# Side-chain edits in a minibinder against a PadR-family regulator

The target is the transcription regulator PadR N-terminal domain-containing protein from Gemmatimonadota.

Target sequence: MDPHDHLPLAPRDLLILAVLAEGPLHGYGLIKAVEARSQSGVLLDPANLYRVLRRMTGLGWIRAVEGPGDGRRRTYEIAPDGRTVLRAELTRLEHLLEQARPAVAGS

Starting binder sequence: HITVRLVKADSPNSGILQLNNGRKYRFELDGNIIFIWDLDDDSGFPAMTLLLKGKIAEVYDVAKKETYLSEVNGSSPHEIAAEQLRIFLERQ

Predicted complex (target, then binder):
């Protein structure tokens, strides 16, 4: 999988992968973690969340794993391809910031 | 004719619902969202979610990728989940 075929990521997709890179989360946990990390600049509702989770699962970037308890509630964890895409996007953004930062520093 | 009843409560916010045909679902309230899981489905996704906005819920059908609005008439999480699951299943 060439990660550059999928860049740039939407901010929502970047944040979902970033929070999952820190550990598995269930759906409500993802909603809250993304909202907190974006200081409420990126909002997730269940429809948007599950559209993204379905897509990322289909791409092999994340996988559903069995959560605690006796129900069918799943947690989601990042897969190696998801880590690869996340790293590529962070590198792209770091370079973009390096190119843009001098314009602000001269003001 | 679909009926849905609570058959196990883990807490006021989570439990097992059962249809008259024996099929079981789990509900769980987190914040203002009720998640409803089909216990015979192992896709890793809930069957539906309910985003509670007072007397109205935004219902998301996960498989169909469709949203609809539904009036909320119950007062407890399990009553709301049972009613909305029934409505959801009658729409299938």
């Amino acid at each position: 999988m060439d990660p550059h075929d999928h860049l740039p990521l939407a901010p929502r997709d970047l944040l979902i992968l970033a929070v999952l890179a820190e550990g598995p989360l269930h759906g409500y946990g993802l909603i809250k973690a993304v909202e907190a990390r974006s200081q409420s600049g990126v909002l997730l509702d269940p429809a948007n969340l599950y559209r993204v989770l379905r897509r990322m699962t289909g791409l092999g970037w994340i996988r559903a794993v069995e959560g605690p308890g006796d129900g069918r509630r799943r947690t989601y964890e990042i897969a190696p391809d998801g880590r690869t895409v996340l790293r590529a996007e962070l590198t792209r953004l770091e370079h973009l910031l390096e190119q843009a930062r001098p314009a602000v520093a001269g003001s | 004719h679909i009926t849905v009843r609570l058959v196990k409560a883990d807490s006021p916010n989570s439990g097992i619902l059962q249809l008259n045909n024996g099929r079981k679902y789990r509900f769980e309230l987190d914040g203002n969202i009720i998640f409803i899981w089909d216990l015979d489905d192992d896709s890793g996704f809930p069957a539906m979610t309910l985003l509670l906005k007072g007397k109205i819920a935004e219902v998301y059908d996960v498989a169909k990728k469709e949203t609809y609005l539904s009036e909320v008439n119950g007062s407890s999480p399990h009553e709301i989940a049972a009613e909305q699951l029934r409505i959801f299943l009658e729409r299938q």

All structures and binding outcomes here are computational estimates, and none has been measured.

## 1. Phe45 to Tyr

Changing binder Phe45 to Tyr is predicted to be very damaging relative to the starting design, our first baseline. From its loop, Phe45 nestles against target Tyr50, Leu53, Arg54 and Tyr76, whereas the mutant has no reliably modelled binding position. Tyrosine adds only a hydroxyl, so this patch probably lacks either the room or a hydrogen-bond partner for it.

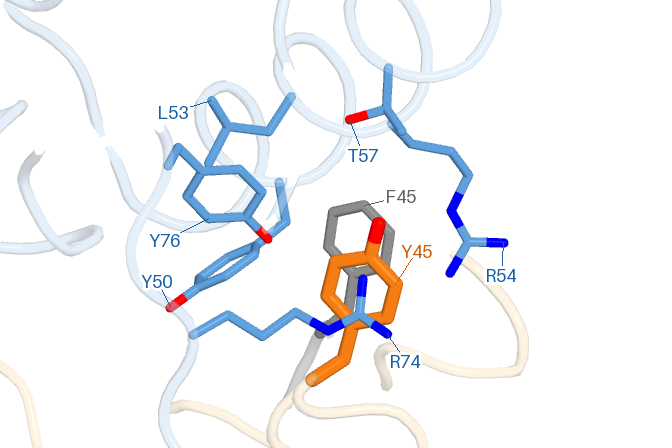
Binder Phe45 to Tyr, with the old side chain in gray, the new one in orange, and target residues including Tyr50, Leu53, Arg54 and Tyr76 in blue. In every panel, a dashed line is a polar contact in that particular model; some don't hold up in repeat predictions, and the text doesn't count them.

## 2. Asp30 to Phe and Ser76 to Asp

Together, Asp30 to Phe and Ser76 to Asp are expected to hurt. Asp30, on the binder's third strand, rests against target Tyr28 and forms a salt bridge with target Arg73, while the binder's loop residue Ser76 has no consistent partner. The mutant's placement is uncertain. Phenylalanine cannot replace the salt bridge, which is a plausible cause, though either edit could contribute.

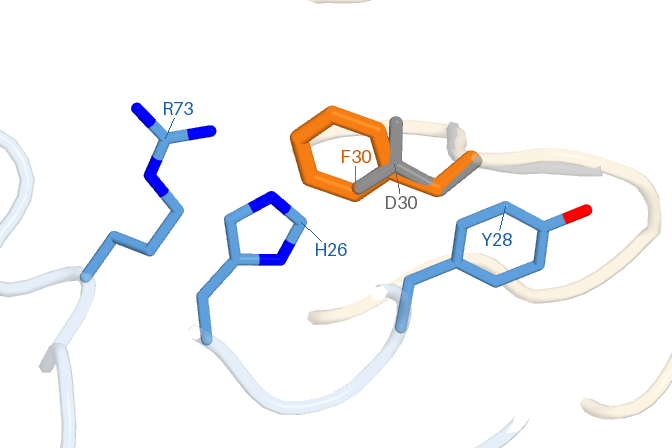
Binder Asp30 to Phe beside target His26, Tyr28 and Arg73.

## 3. Tyr60 to Ile

With Tyr60 to Ile, the modelled interface deteriorates sharply. Tyr60 extends from the binder's sixth strand to Ala47 on a target helix, and no convincing complex emerges with isoleucine. Alanine is small, so covering it may take the reach and flat face of a ring, which the shorter, branched isoleucine lacks.

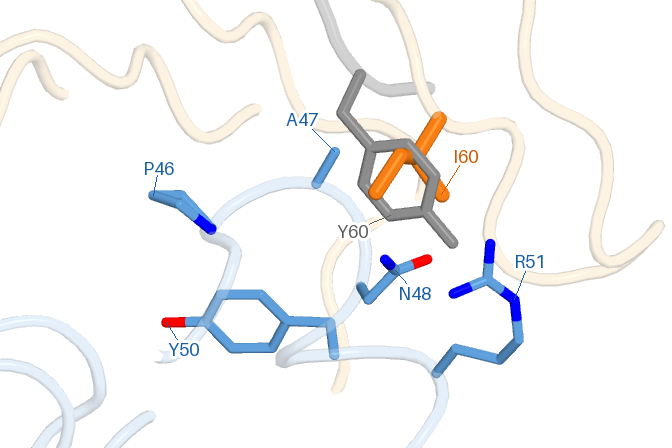
Binder Tyr60 to Ile near target Pro46, Ala47, Tyr50 and Arg51.

## 4. Asp30 to Gly

On its own, binder Asp30 to Gly is predicted to be harmful. Glycine has no side chain to lay against target Tyr28 or pair with target Arg73, and the mutant cannot be placed with confidence. It also tends to destabilize strands, so the cost may come from both lost contacts and a looser backbone.

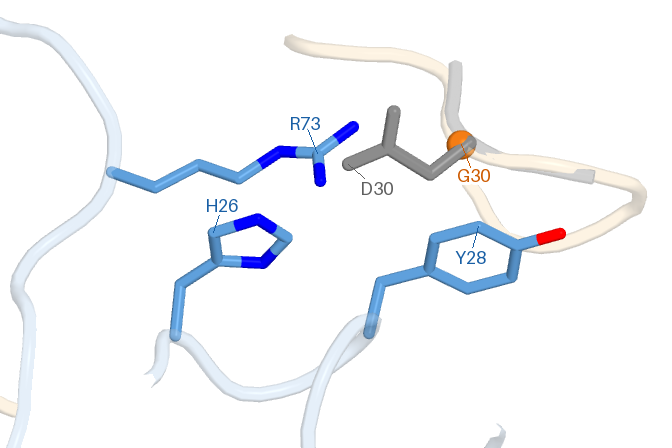
Binder Asp30 to Gly, shown with target His26, Tyr28 and Arg73.

## 5. Phe35 to Tyr and Thr49 to Trp

The mutant combining Phe35 to Tyr with Thr49 to Trp is expected to be a much weaker binder. In the baseline, Phe35 on the fourth strand meets target Tyr28 and Tyr50, and Thr49 on the fifth meets target Pro46 and Tyr50. The mutant has no dependable bound arrangement. Both edits add bulk around target Tyr50, which suggests crowding, but this pair cannot show how the blame divides.

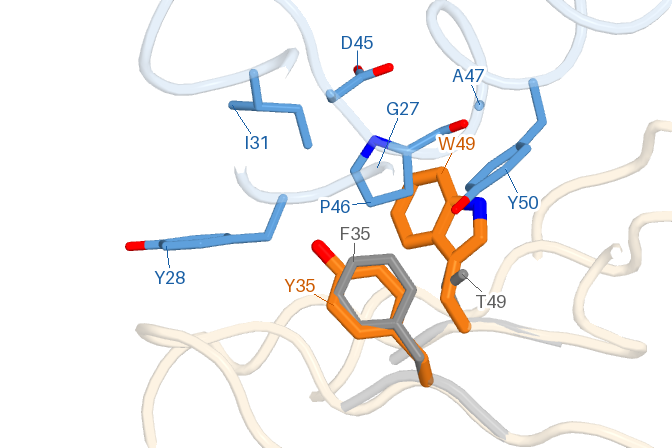
Binder Thr49 to Trp and Phe35 to Tyr, overlaid on the baseline's pose, with target Tyr28, Pro46 and Tyr50.

## 6. Phe45 to Asp

Binder Phe45 to Asp is expected to hurt badly. The edit removes the ring that lies against target Tyr50, Leu53, Arg54 and Tyr76, and the complex is no longer well defined. One might expect aspartate to pair with that arginine, but losing nonpolar surface and stripping water from a charge probably outweigh any attraction.

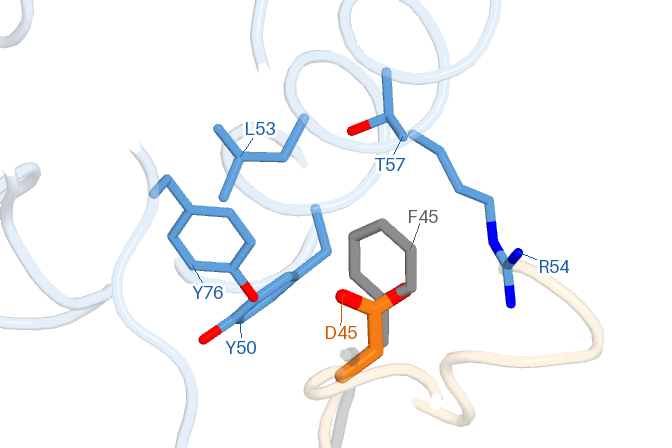
Binder Phe45 to Asp, overlaid on the baseline's pose, among target Tyr50, Leu53, Arg54, Thr57 and Tyr76.

## 7. Arg26 to Asn and Gly44 to Trp

The modelled interface deteriorates when Arg26 to Asn is paired with Gly44 to Trp. Arg26, on the binder's third strand, forms a salt bridge with target Asp70 and touches target Gly71. Gly44, in a binder loop, makes a backbone hydrogen bond to target Tyr76. The mutant gives no trustworthy contacts to compare. Asparagine gives up the charge and tryptophan may distort the loop, so either could be responsible.

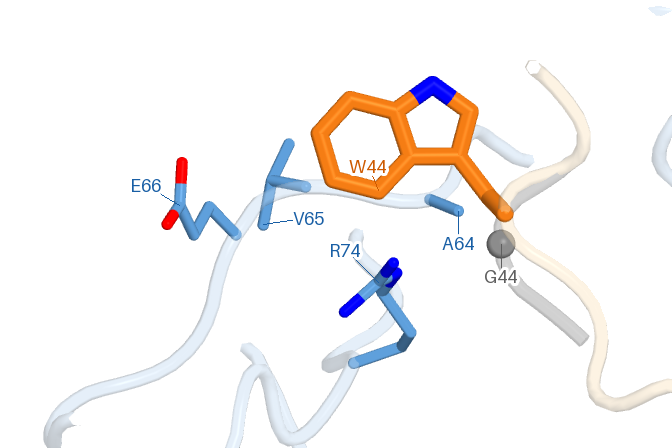
Binder Gly44 to Trp near target Ala64, Val65, Glu66 and Arg74.

## 8. Arg26 to Ser and Tyr60 to Phe

Arg26 to Ser with Tyr60 to Phe is predicted to be highly advantageous, and both edits enter the baseline. Binder Phe60 keeps the contact with target Ala47 and adds one with target Arg51. Binder Ser26 gives up target Asp70 and Gly71 and only grazes Arg72.

Elsewhere, binder Asp10 gains a salt bridge with target Arg72, and binder Ile33 and Trp37 reach target Tyr28 and Arg74, respectively. Binder Lys8 loses its bridge to target Asp70. Dropping the hydroxyl may let the ring settle closer to the target helix, although neither edit is tested alone. Salt bridges to target Asp70 appear dispensable.

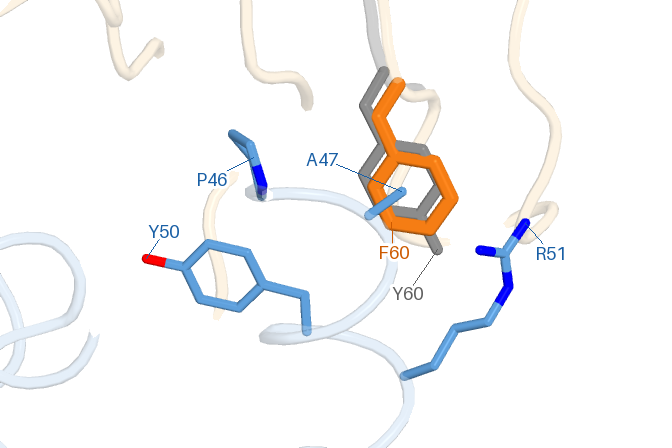
Binder Tyr60 to Phe with target Pro46, Ala47, Tyr50 and Arg51.

## 9. Gly15 to Tyr

Gly15 to Tyr is predicted to be harmless but no real gain, so the baseline stays. On the binder's second strand, glycine just brushes target Arg72, and tyrosine finds no lasting partner. Binder Ser11 gains a hydrogen bond to target Asp70, while target Arg72 trades its salt bridge with binder Asp10 for a backbone hydrogen bond with binder Asp41. This edge of the interface seems to allow several comparable arrangements.

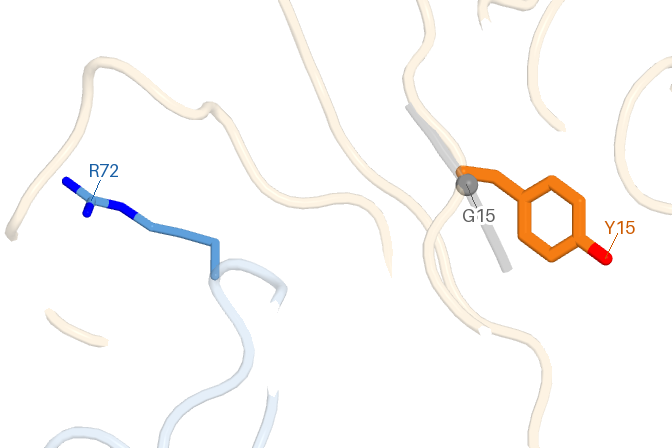
Binder Gly15 to Tyr, shown with target Arg72.

## 10. Lys8 to Asp and Phe45 to Asp

Combining Lys8 to Asp with Phe45 to Asp is predicted to be severely damaging. Lys8, on the binder's first strand, has no stable target contact in this baseline, while binder Phe45 touches target Tyr50, Leu53, Arg54, Thr57 and Tyr76. No reliable complex is modelled. Given mutant 6, losing the ring is probably enough to explain the result.

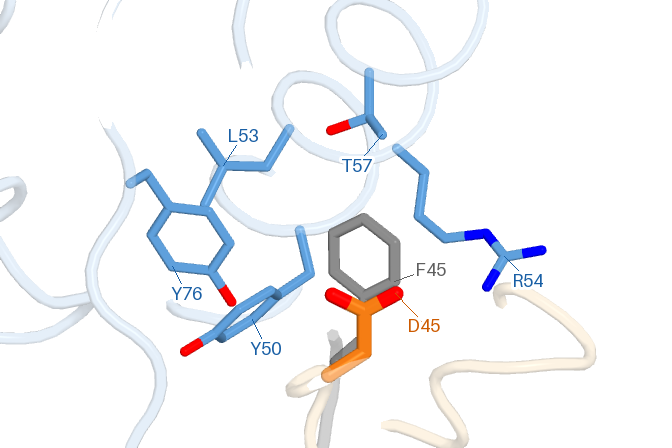
Binder Phe45 to Asp, superimposed on the baseline's pose, with target Tyr50, Leu53, Arg54, Thr57 and Tyr76.

## 11. Phe35 to Tyr

Binder Phe35 to Tyr, now alone, is expected to hurt greatly. Phenylalanine lies against target Tyr28 and Tyr50, and with tyrosine the binder's position becomes uncertain. The likely problem is a hydroxyl forced into a snug aromatic contact. This edit could account for mutant 5, leaving the effect of Thr49 to Trp unknown.

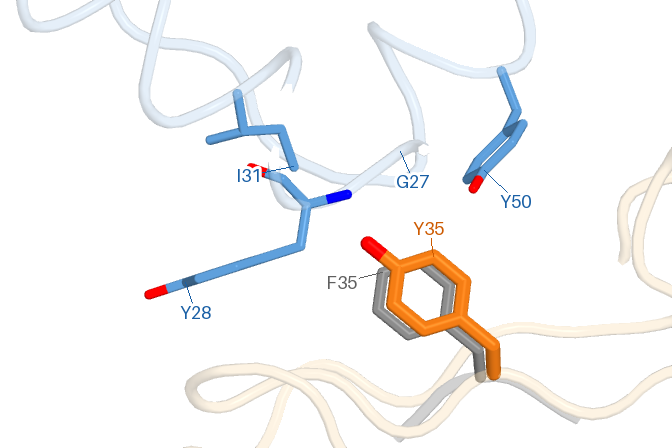
Binder Phe35 to Tyr beside target Gly27, Tyr28, Ile31 and Tyr50.

## 12. Phe45 to Ile and Leu51 to Phe

With Phe45 to Ile and Leu51 to Phe, a far weaker binder is expected. Binder Leu51, on the fifth strand, touches target Pro46, and binder Phe45 covers the patch around target Leu53. The mutant yields no credible complex. Isoleucine is nonpolar but may not fill the ring's space, and the larger residue at binder position 51 could add a clash of its own.

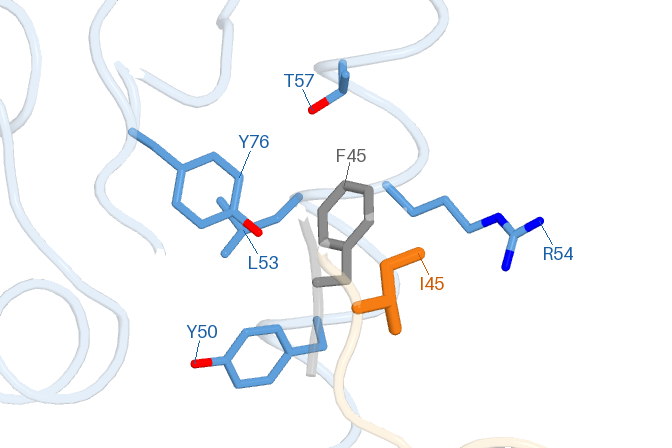
Binder Phe45 to Ile among target Tyr50, Leu53, Arg54, Thr57 and Tyr76.

## 13. Asp30 to Tyr, Gly31 to Asp and Asp41 to Thr

With Asp30 to Tyr, Gly31 to Asp and Asp41 to Thr, the modelled interface improves, and all three are carried forward. Binder Tyr30 keeps target Tyr28, adds target His26, and replaces the salt bridge to target Arg73 with a hydrogen bond. In the binder's loops, Asp31 leans on target Tyr28, which glycine hardly reaches, and position 41 has no steady partner before or after.

Salt bridges also shift: binder Lys8 and Asp42 gain them with target Asp70 and Arg74, while binder Asp10 and Glu28 lose theirs with target Arg72 and Arg73. Unlike the phenylalanine of mutant 2, tyrosine offers both a ring and a polar tip. That may matter, but the credit belongs to the three edits together.

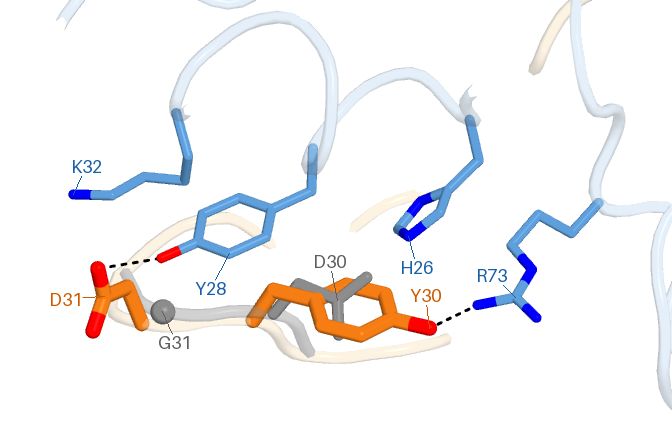
Binder Asp30 to Tyr and Gly31 to Asp with target His26, Tyr28, Lys32 and Arg73.

## 14. Asp42 to Trp and Ala63 to Tyr

The loop edits Asp42 to Trp and Ala63 to Tyr are predicted to be harmful. Binder Asp42 touches target Arg72 and forms a salt bridge with target Arg74, whereas tryptophan merely rests against the latter. Binder Tyr63 makes a backbone hydrogen bond to target Arg54, which alanine only skims. Binder Asp10 regains its bridge to target Arg72 as binder Lys8 loses its own to target Asp70. Removing an acid beside two arginines is a plausible cost, though it is not isolated here.

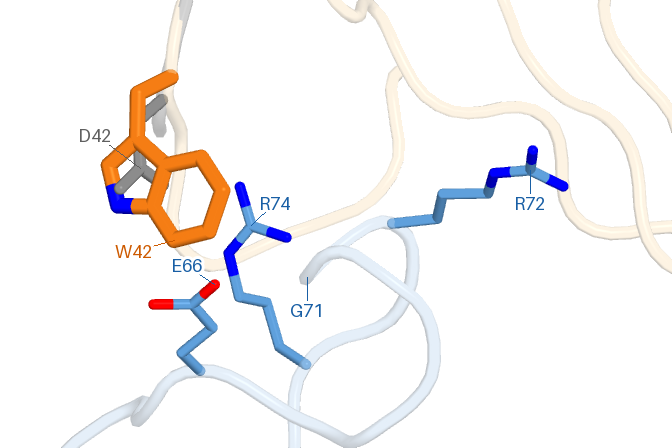
Binder Asp42 to Trp near target Glu66, Gly71, Arg72 and Arg74.

## 15. Glu28 to Trp

Glu28 to Trp is predicted to be very harmful. Glu28, on the binder's third strand, lies against target Arg73, and the mutant has no clear docking position. The baseline already lacks a salt bridge here, so the likelier causes are the bulk of the indole and the loss of negative charge near an arginine-rich target loop.

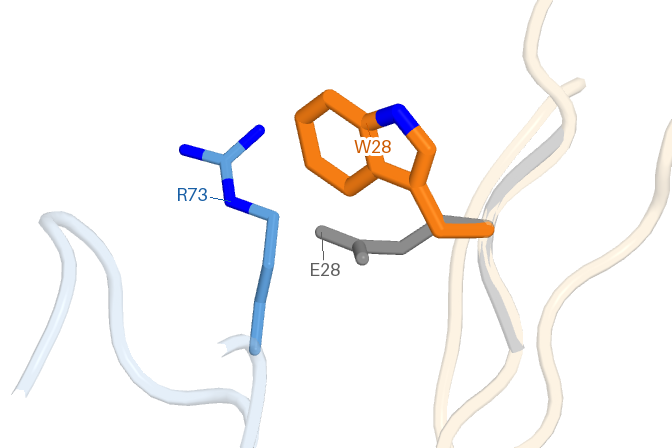
Binder Glu28 to Trp, overlaid on the baseline's pose, beside target Arg73.

## 16. Lys65 to Glu

Lys65 to Glu is expected to help, and it joins the baseline. On the binder's seventh strand, lysine puts a positive charge close to target Arg54. Glutamate forms a salt bridge there instead, keeps the backbone hydrogen bond to target Arg51, and lies along both arginines. Turning repulsion into attraction probably explains the gain, which comes despite losing the binder Lys8 bridge to target Asp70 and the binder Val62 contact with target Tyr50.

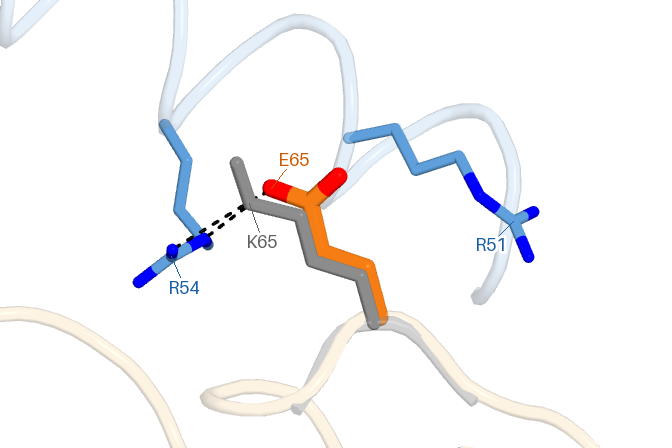
Binder Lys65 to Glu with target Arg51 and Arg54.

## 17. Tyr30 to Glu and Asp38 to Leu

Tyr30 to Glu with Asp38 to Leu is predicted to be tolerated with little net change, so neither is kept. Binder Glu30 loses target His26, retains target Tyr28 and forms a salt bridge with target Arg73, as binder Glu28 does again. On the binder's fourth strand, Leu38 turns a faint contact with target Arg72 into a backbone hydrogen bond, while binder Leu39 loses its equivalent bond. Target Arg74 swaps its bridge with binder Asp42 for a backbone hydrogen bond with binder Ser43. The gains and losses appear to cancel.

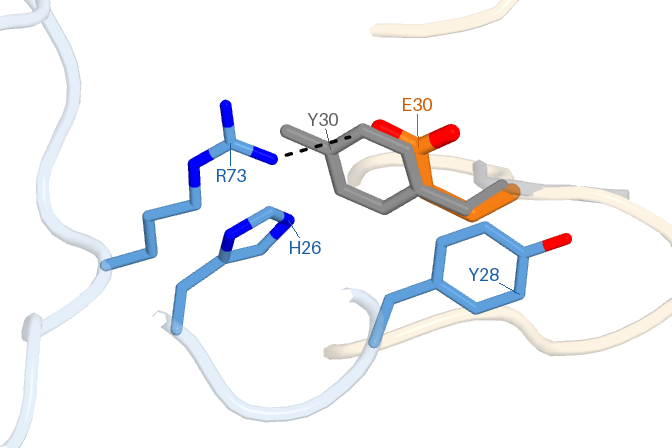
Binder Tyr30 to Glu beside target His26, Tyr28 and Arg73.

## What the predictions favor

The best design overall is mutant 16, expected to be a much stronger binder than the start. It carries Arg26 to Ser, Asp30 to Tyr, Gly31 to Asp, Asp41 to Thr, Tyr60 to Phe and Lys65 to Glu.

Final binder sequence: HITVRLVKADSPNSGILQLNNGRKYSFELYDNIIFIWDLDTDSGFPAMTLLLKGKIAEVFDVAKEETYLSEVNGSSPHEIAAEQLRIFLERQ

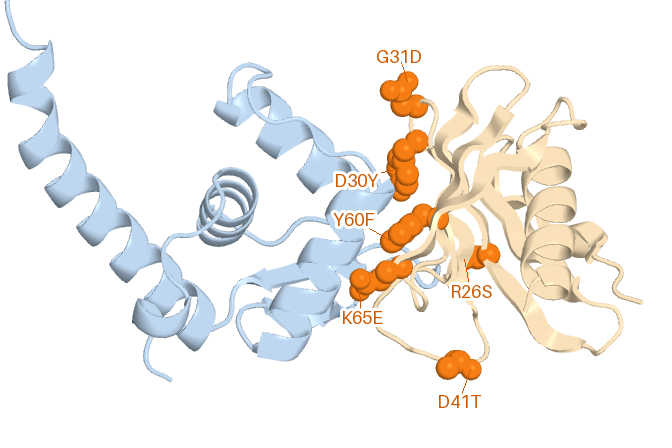
The final complex, with the target in pale blue, the binder in pale orange and side chains that differ from the start as orange spheres.

The predictions favor three binder phenylalanines around target Tyr50: Phe35 toward target Tyr28, Phe45 toward target Leu53 and Tyr76, and Phe60 over target Ala47 and Arg51. Around this aromatic core, they favor acidic or hydrogen-bonding partners for the target's arginines. Binder Glu65 pairs with target Arg54, binder Asp42 with target Arg72 and Arg74, and binder Glu28 sits by target Arg73. Binder position 30 seems to need a side chain that both touches target Tyr28 and offers target Arg73 a polar group, as Tyr, Glu and Asp do.

The predictions argue against adding a hydroxyl at binder position 35 or 45, giving up the ring at 45 or 60, and placing tryptophan at 28, glycine at 30 or a positive charge at 65.